User: How can a small helical protein grip a patch of flexible methionines and a phenylalanine, bordered by polar and acidic groups? The target is a DUF4352 domain-containing protein from Bacillales.

Target: MKKGLKLGFAAILTVLMLSACSEQTVVKEEASPEVQDNMDSGAEEPTVVSADKASEDTTEDTPKEVVTAAKTGDTLNVDGVKITVVDINTFEGRINEYDPLQEDHAVKINVIVDNTTAESAFVDAMNFKLFDKDGFELNAALPGDEEALSSDIPAGKKTKGALYFDVPQQEGTWELHYESMMSIDGQPAVWEVEPK

Starting 80-residue minibinder: SNEEDEEIMEEIIRLFGEVMEVKRAFAEGDPEAIEARIEVKEEVEEFLEDILKGDYSSPAYQRAIRFGLLFLKVLDKIAQ

Computed backbone of the complex, before any changes:
């Protein structure tokens, strides 16, 4: 149609505000890779680790340090969908000839998605974004002989999958973000991963 | 795996962005959000109609169906 979205509509919305209201809850799972559990027990622990002694003075004794820099290997629980970033490696397989790489190489990120909710959950590679060390979003890569994660996971079940990104040769830290499209406030789950 | 699959994926990406913009517009109370939702919902419905005429065994088509249904679900939910 000739009216597409109004530009003012998009330009004004760039202001990342606020999200003051309801937010998706992301909780880092602290237990070591537990045996397979379909129930969430141990949900409270993340808030226990007090800050270092150095922040004793600021006093609140760190009641809100839910701050957790999840890293490769860690599991984040996003409203009952538990996502583990298993590893990240250089991807040496074939890239689709209609979507060649534009950066230096591809990486493959292996994940496990465990749907502990009572409903099915659709999780797809497009729910994930990778940001480079400077905060720029990197493009997905399209493998030629493999499929990226795209799974409608029944209640109580889990799947393994992979994400593929077209990446520069770079040092520092990358951030992998996950956000469900059903999320109201868009607070992403974030893992810090080492560039490969 | 062919040019048609790539075109389907490009359209999924485009619609994904439009749905997210409508969602944001509703959250911010933009007066144009209601009309935008109607227009984007019609685009998603047309996309699904076209996909449903195609090869249901193709992974790209199956992915398109899943996204189209998800987009409708999101668009319905934000209007409530």
């Amino acid at each position: 149609m000739k009216k597409g979205l109004k530009l003012g509509f998009a330009a004004i919305l760039t202001v990342l505000m606020l999200s003051a209201c309801s937010e998706q809850t992301v909780v880092k799972e602290e237990a070591s890779p537990e045996v397979q559990d379909n129930m969430d027990s141990g949900a409270e622990e993340p808030t226990v680790v007090s800050a270092d002694k150095a922040s004793e003075d600021t006093t609140e004794d760190t009641p809100k340090e839910v701050v957790t820099a999840a890293k490769t290997g860690d599991t984040l629980n996003v409203d009952g969908v538990k996502i583990t970033v298993v590893d990240i490696n250089t991807f040496e397989g074939r890239i689709n000839e209609y979507d060649p790489l534009q950066e230096d190489h591809a990486v493959k990120i292996n994940v496990i998605v465990d749907n502990t909710t009572a409903e099915s959950a659709f999780v797809d590679a497009m729910n994930f974004k990778l940001f480079d060390k400077d905060g720029f979003e990197l493009n997905a890569a399209l493998p030629g002989d493999e499929e990226a994660l795209s799974s409608d996971i029944p209640a109580g079940k889990k799947t393994k999958g992979a994400l593929y990104f077209d990446v520069p040769q770079q040092e520092g830290t990358w951030e992998l973000h996950y956000e469900s499209m059903m999320s109201i406030d868009g607070q992403p789950a974030v893992w810090e991963v080492e560039p490969k | 795996s062919n040019e048609e699959d790539e075109e389907i994926m490009e359209e999924i990406i485009r619609l994904f962005g439009e749905v997210m913009e409508v969602k944001r517009a509703f959250a911010e109370g933009d007066p144009e959000a209601i009309e935008a939702r109607i227009e984007v919902k019609e685009e998603v419905e047309e996309f699904l109609e076209d996909i449903l005429k195609g090869d249901y065994s193709s992974p790209a088509y199956q992915r398109a169906i899943r996204f189209g249904l998800l987009f409708l679900k999101v668009l319905d939910k934000i209007a409530q």

Advisor: Every structure and outcome here is a computed prediction, with no lab measurement behind it. The binder starts with helices 1 and 3 covering target F122, M126, M181 and M182, while its K23, R63 and R66 make polar contacts. Each design is compared with the incumbent, the best so far.

User: What does F71R do to binding?

Advisor: Predicted binding becomes much weaker. F71, in helix 3, rests against target M181, and with arginine the binder has no reliable placement. A charge probably suits that greasy contact poorly.

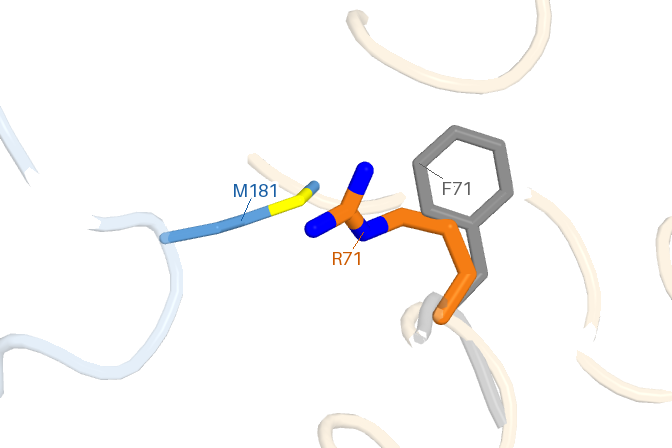
F71R beside target M181, with the old side chain gray, the new one orange and target residues blue. Dashes in these pictures mark polar contacts in a single prediction; the text counts only contacts that most of the models share.

User: After S1V+F67Y+L70D, does the binder attach better?

Advisor: No, it is predicted to attach far less well. S1 has no steady partner, but F67 lies against target F122, D124 and M126, and L70 against target F122, M181 and M182. No convincing complex forms. Aspartate's charge among nonpolar groups is a plausible cause, though not an isolated one.

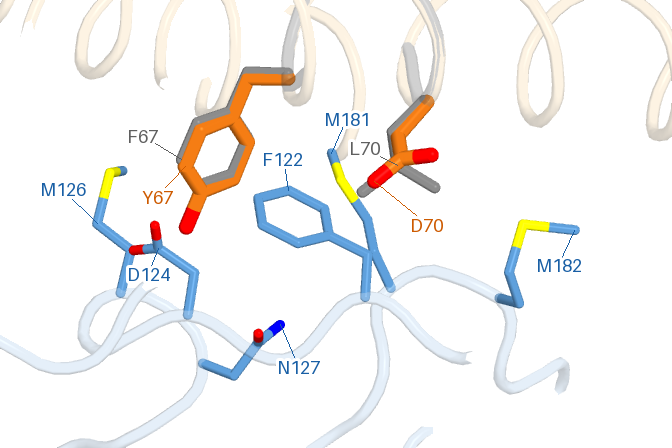
F67Y+L70D among target F122, D124, M126, M181 and M182.

User: Should I expect E3K+K23Y+F71N to leave binding intact, or change it?

Advisor: Expect a large change for the worse. In helix 1, E3 is free and K23 hydrogen-bonds to the backbone of target M181 and S183. The variant's position is uncertain. Replacing F71 with another polar residue may be enough to explain that.

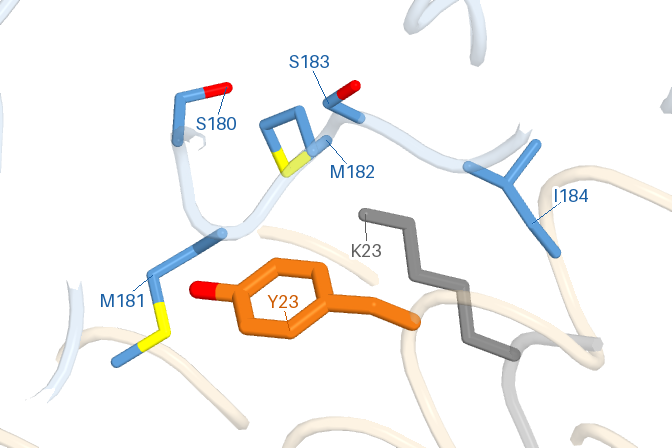
K23Y beside target residues S180 through I184.

User: Is binding better after E3M+F16L+R24L+E28M, or not?

Advisor: Not better; it is predicted to be far worse. Of these helix 1 residues, only F16 steadily touches the target, at M126 and M181. Leucine may be too small to span both, but there is no dependable structure to check.

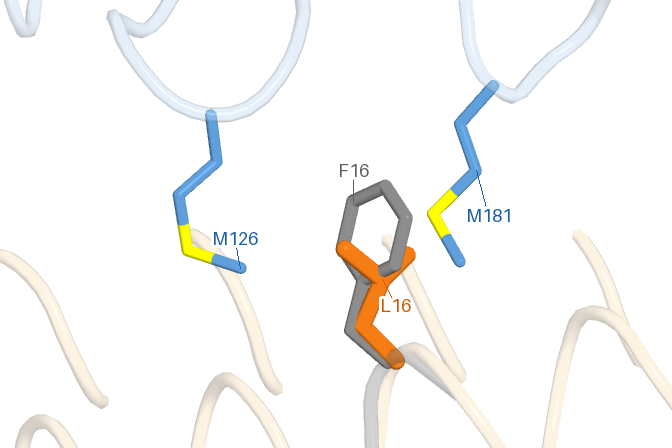
F16L with target M126 and M181.

User: Is F16L+R63S+R66I a stronger binder than the incumbent, or a weaker one?

Advisor: A much weaker one, as modelled. Besides shrinking F16, it removes two helix 3 arginines: R63 pairs with target D124, while R66 leans on target F122 and hydrogen-bonds to target S150. No clear binding mode remains, and any of these losses could contribute.

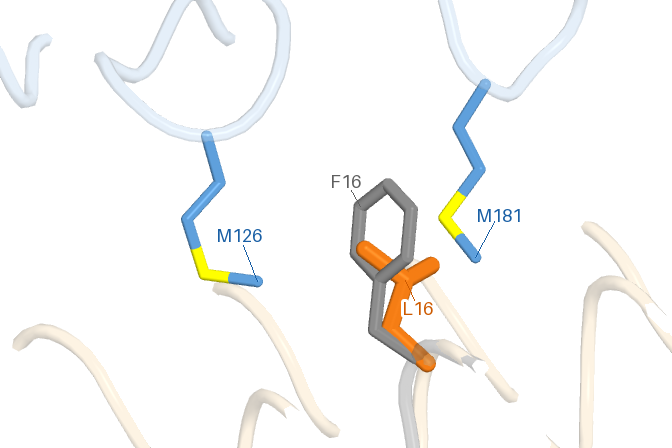
F16L, one of this design's edits, near target M126 and M181.

User: Up, down or flat: how does V74I affect binding?

Advisor: Sharply down, in the prediction. V74, in helix 3, sits against target M181 and M182, and one extra carbon leaves the binder without a settled placement. That suggests little spare room.

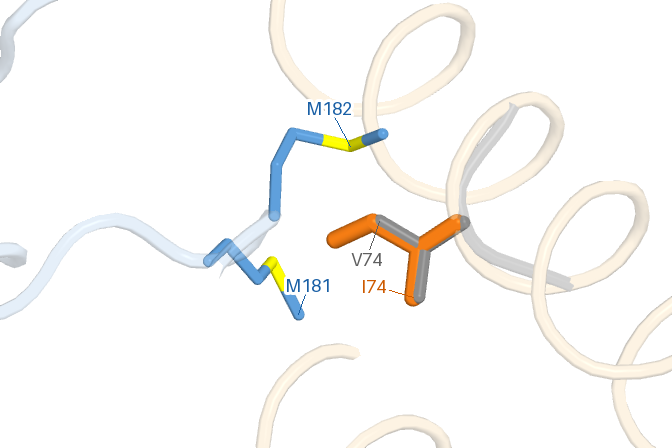
V74I against target M181 and M182.

User: What consequence does E21M+D30P+R66P+F71L have?

Advisor: Computed binding becomes much weaker. E21 only grazes target F9 and L13, and loop residue D30 has no regular partner. The complex becomes uncertain, perhaps because proline removes R66's contacts and strains helix 3, or because leucine covers target M181 poorly.

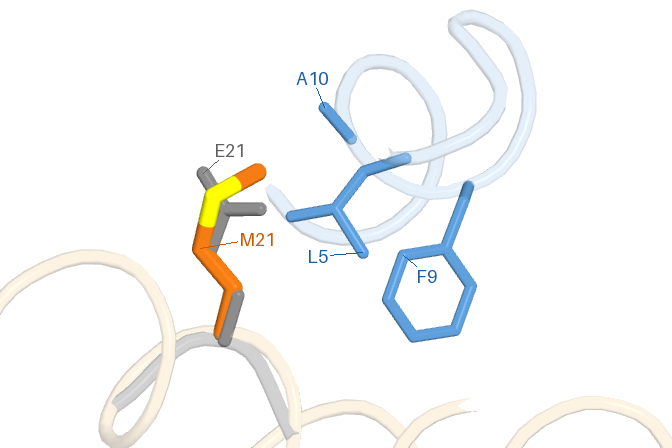
E21M near target L5, F9 and A10.

User: Does the binder attach better after E32A?

Advisor: No, it is predicted to attach about as before. Neither side chain at this helix 2 position engages the target. The binder shifts, bringing its E28 onto target L18 and its E6 near the like-charged target D99. The starting design remains the incumbent.

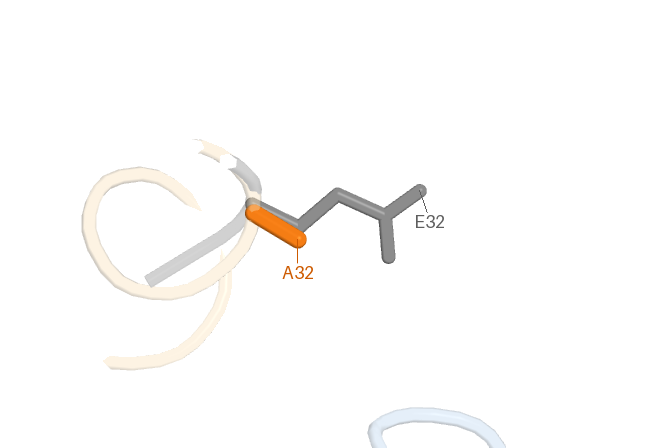
E32A, with no target residue close enough to draw.

User: Will F67N leave binding intact, or change it?

Advisor: It should leave predicted binding intact. Asparagine keeps the contact with target F122, gives up target M126 and hydrogen-bonds to target D124, possibly an even trade. As the binder shifts, its P59 meets target E147 and its E6 approaches target D99. The edit is not kept.

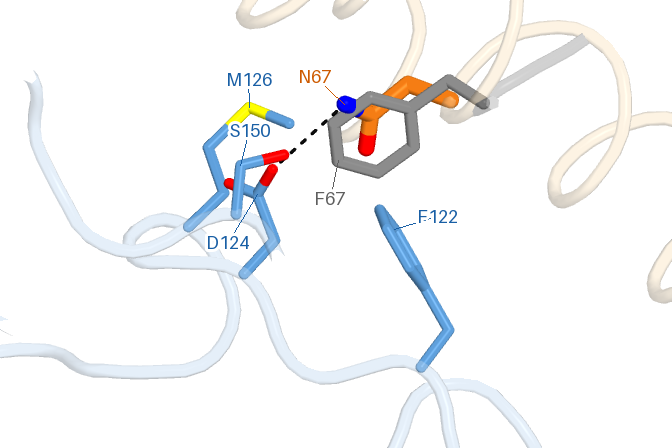
F67N with target F122, D124, M126 and S150.

User: Is binding better after I12M+F16Y+A27I, or not?

Advisor: Better, yes, by prediction. All three lie in helix 1. M12 touches target M126, as isoleucine does. Y16 keeps the ring against target M126 and M181 and adds a hydrogen bond to the former's backbone. I27 reaches target I184 and D185, where alanine has no steady contact. Either addition could explain the gain, and this design becomes the incumbent.

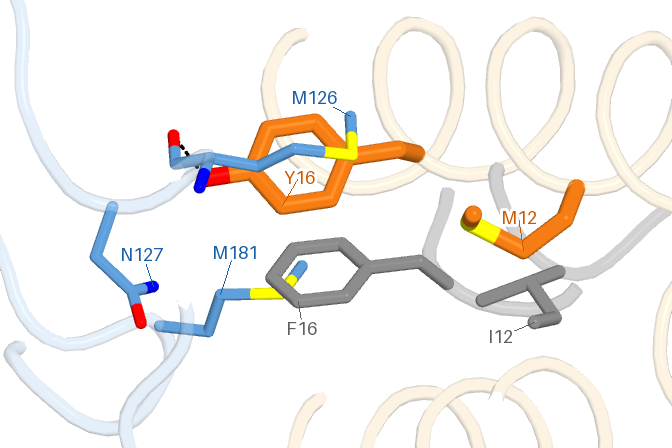
F16Y+I12M with target M126, N127 and M181.

User: Which describes E6W+G17P+E43Q+L70Q: stronger than the incumbent, or weaker?

Advisor: Much stronger, as modelled. Position 6 in helix 1 goes from no steady contact to a tryptophan lying against target Y98 and D99, hydrogen-bonded to the former's backbone. Binder N2 also engages target N96 and E97. Positions 17 and 43 stay unengaged, while Q70 retains target F122 and M181 but releases M182. Binder Y16 loses its backbone hydrogen bond, and binder V19 leaves target M181. The new patch around W6 is the likeliest benefit, though no design isolates it. All four edits carry forward.

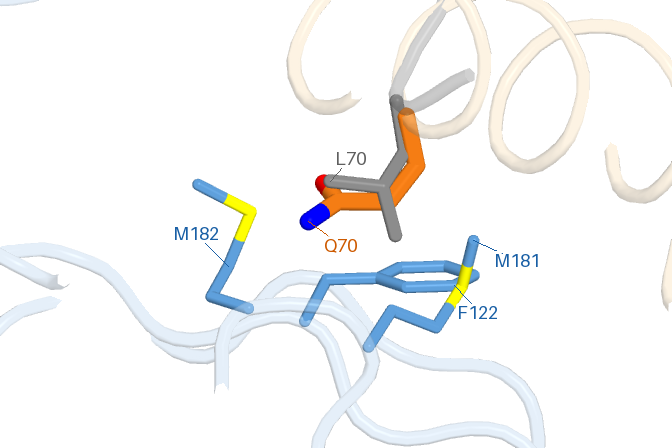
L70Q beside target F122, M181 and M182.

User: Up, down or flat for R63S?

Advisor: Predicted binding goes down. Serine hydrogen-bonds to target S150, and binder R66 gains a bond to that residue's backbone, but the salt bridge to target D124 is gone. Those bonds apparently cannot replace the charge pair, so R63 stays.

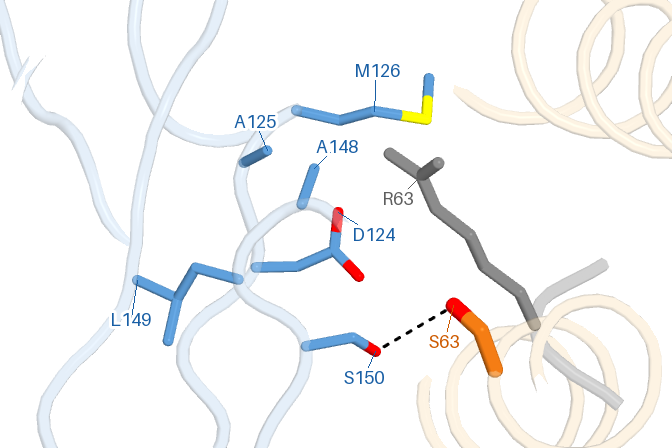
R63S near target D124 and S150.

User: What does F67M do to binding?

Advisor: Predicted binding becomes stronger. Methionine touches the same target residues as phenylalanine: F122, D124, M126 and M181. Its flexible chain may fit them more comfortably. The binder also shifts, setting its E21 and A36 against target L5 and its P31 against target I12. This is the new incumbent.

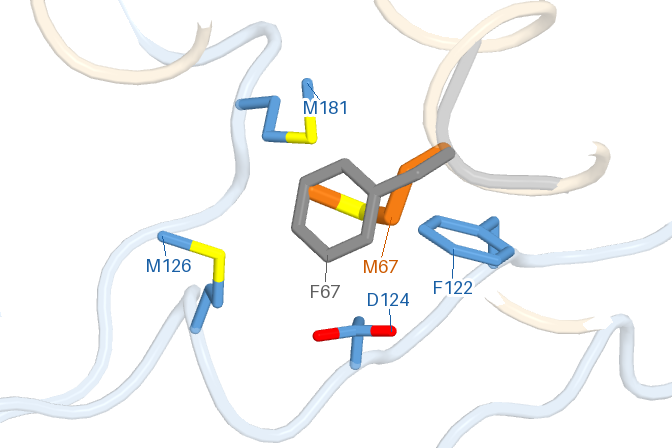
F67M among target F122, D124, M126 and M181.

User: After P59A, does the binder attach better?

Advisor: No, about as before in the prediction. Either residue at this helix 3 position touches target E147. The contacts with target L5 and I12 vanish at no evident cost, so they probably contribute little. P59 stays.

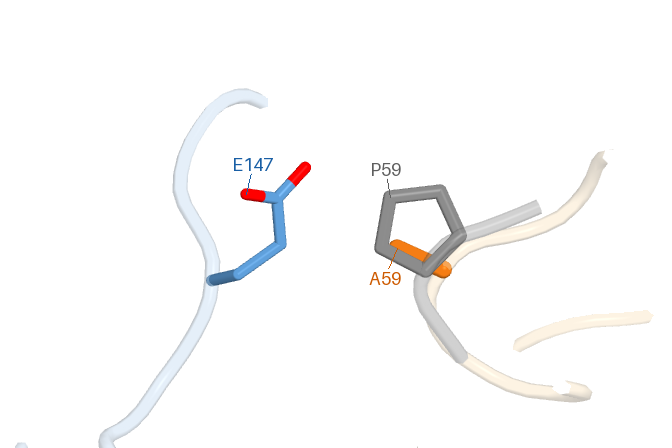
P59A beside target E147.

User: Should I expect K23S to change binding?

Advisor: Expect it to stay intact. Serine loses lysine's hydrogen bonds to the backbone of target M181 and S183. Binder W6 also loses its bond to target Y98, and the contacts with target L5 and I12 go. The contacts do not explain why this costs so little. The incumbent stands.

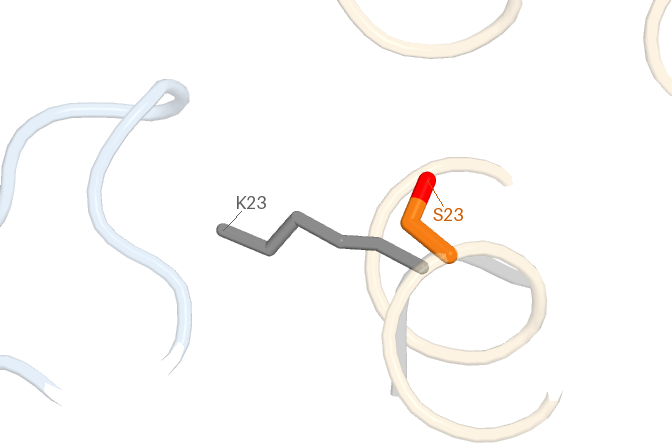
K23S, with no target residue near enough to show.

User: Is binding better after E32Y, or not?

Advisor: Not better; predicted binding is essentially unchanged. E32 only brushes target F9, and tyrosine finds no lasting partner. The contacts with target L5 and I12 again disappear, and the edit is not kept.

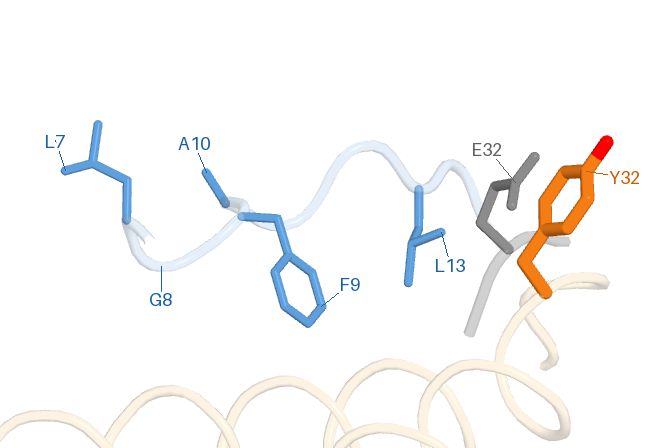
E32Y near target L7, F9 and L13.

User: Which design is best overall, and what does this target want?

Advisor: The best carries E6W+I12M+F16Y+G17P+A27I+E43Q+F67M+L70Q. It is predicted to bind far better than the start, with a confidently modelled interface.

Final sequence: SNEEDWEIMEEMIRLYPEVMEVKRAFIEGDPEAIEARIEVKEQVEEFLEDILKGDYSSPAYQRAIRMGLQFLKVLDKIAQ

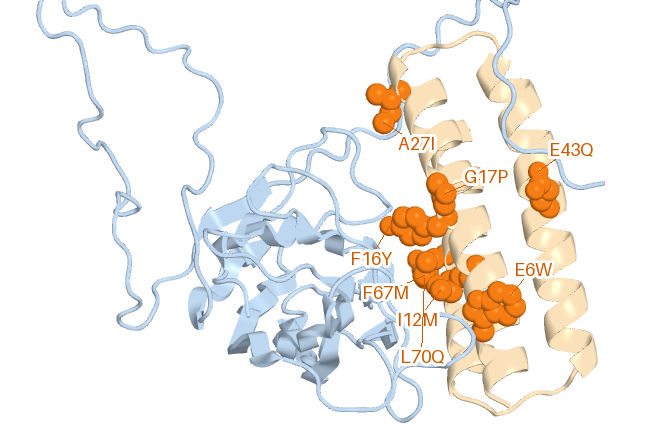
The final complex, with the target pale blue, the binder pale orange and side chains that differ from the start as orange spheres.

The predictions favor a nonpolar core over target M126, M181 and M182: an aromatic ring at binder position 16, phenylalanine at 71, compact valine at 74 and methionine at 67. Beside it, they favor R63 paired with target D124, and possibly R66 against target F122 and S150. Neutral glutamine is accommodated at 70. Extending helix 1's grip, with W6 on target Y98 and D99 and I27 on target I184, also looks useful. Binder positions 23, 32 and 59 tolerate the single edits tried.

The predictions disfavor arginine at 71, extra bulk at 74 and losing the salt bridge at 63. Leucine at 16, aspartate at 70 and proline at 66 are suspect too, although that evidence, like the case for W6 and I27, comes only from combined edits.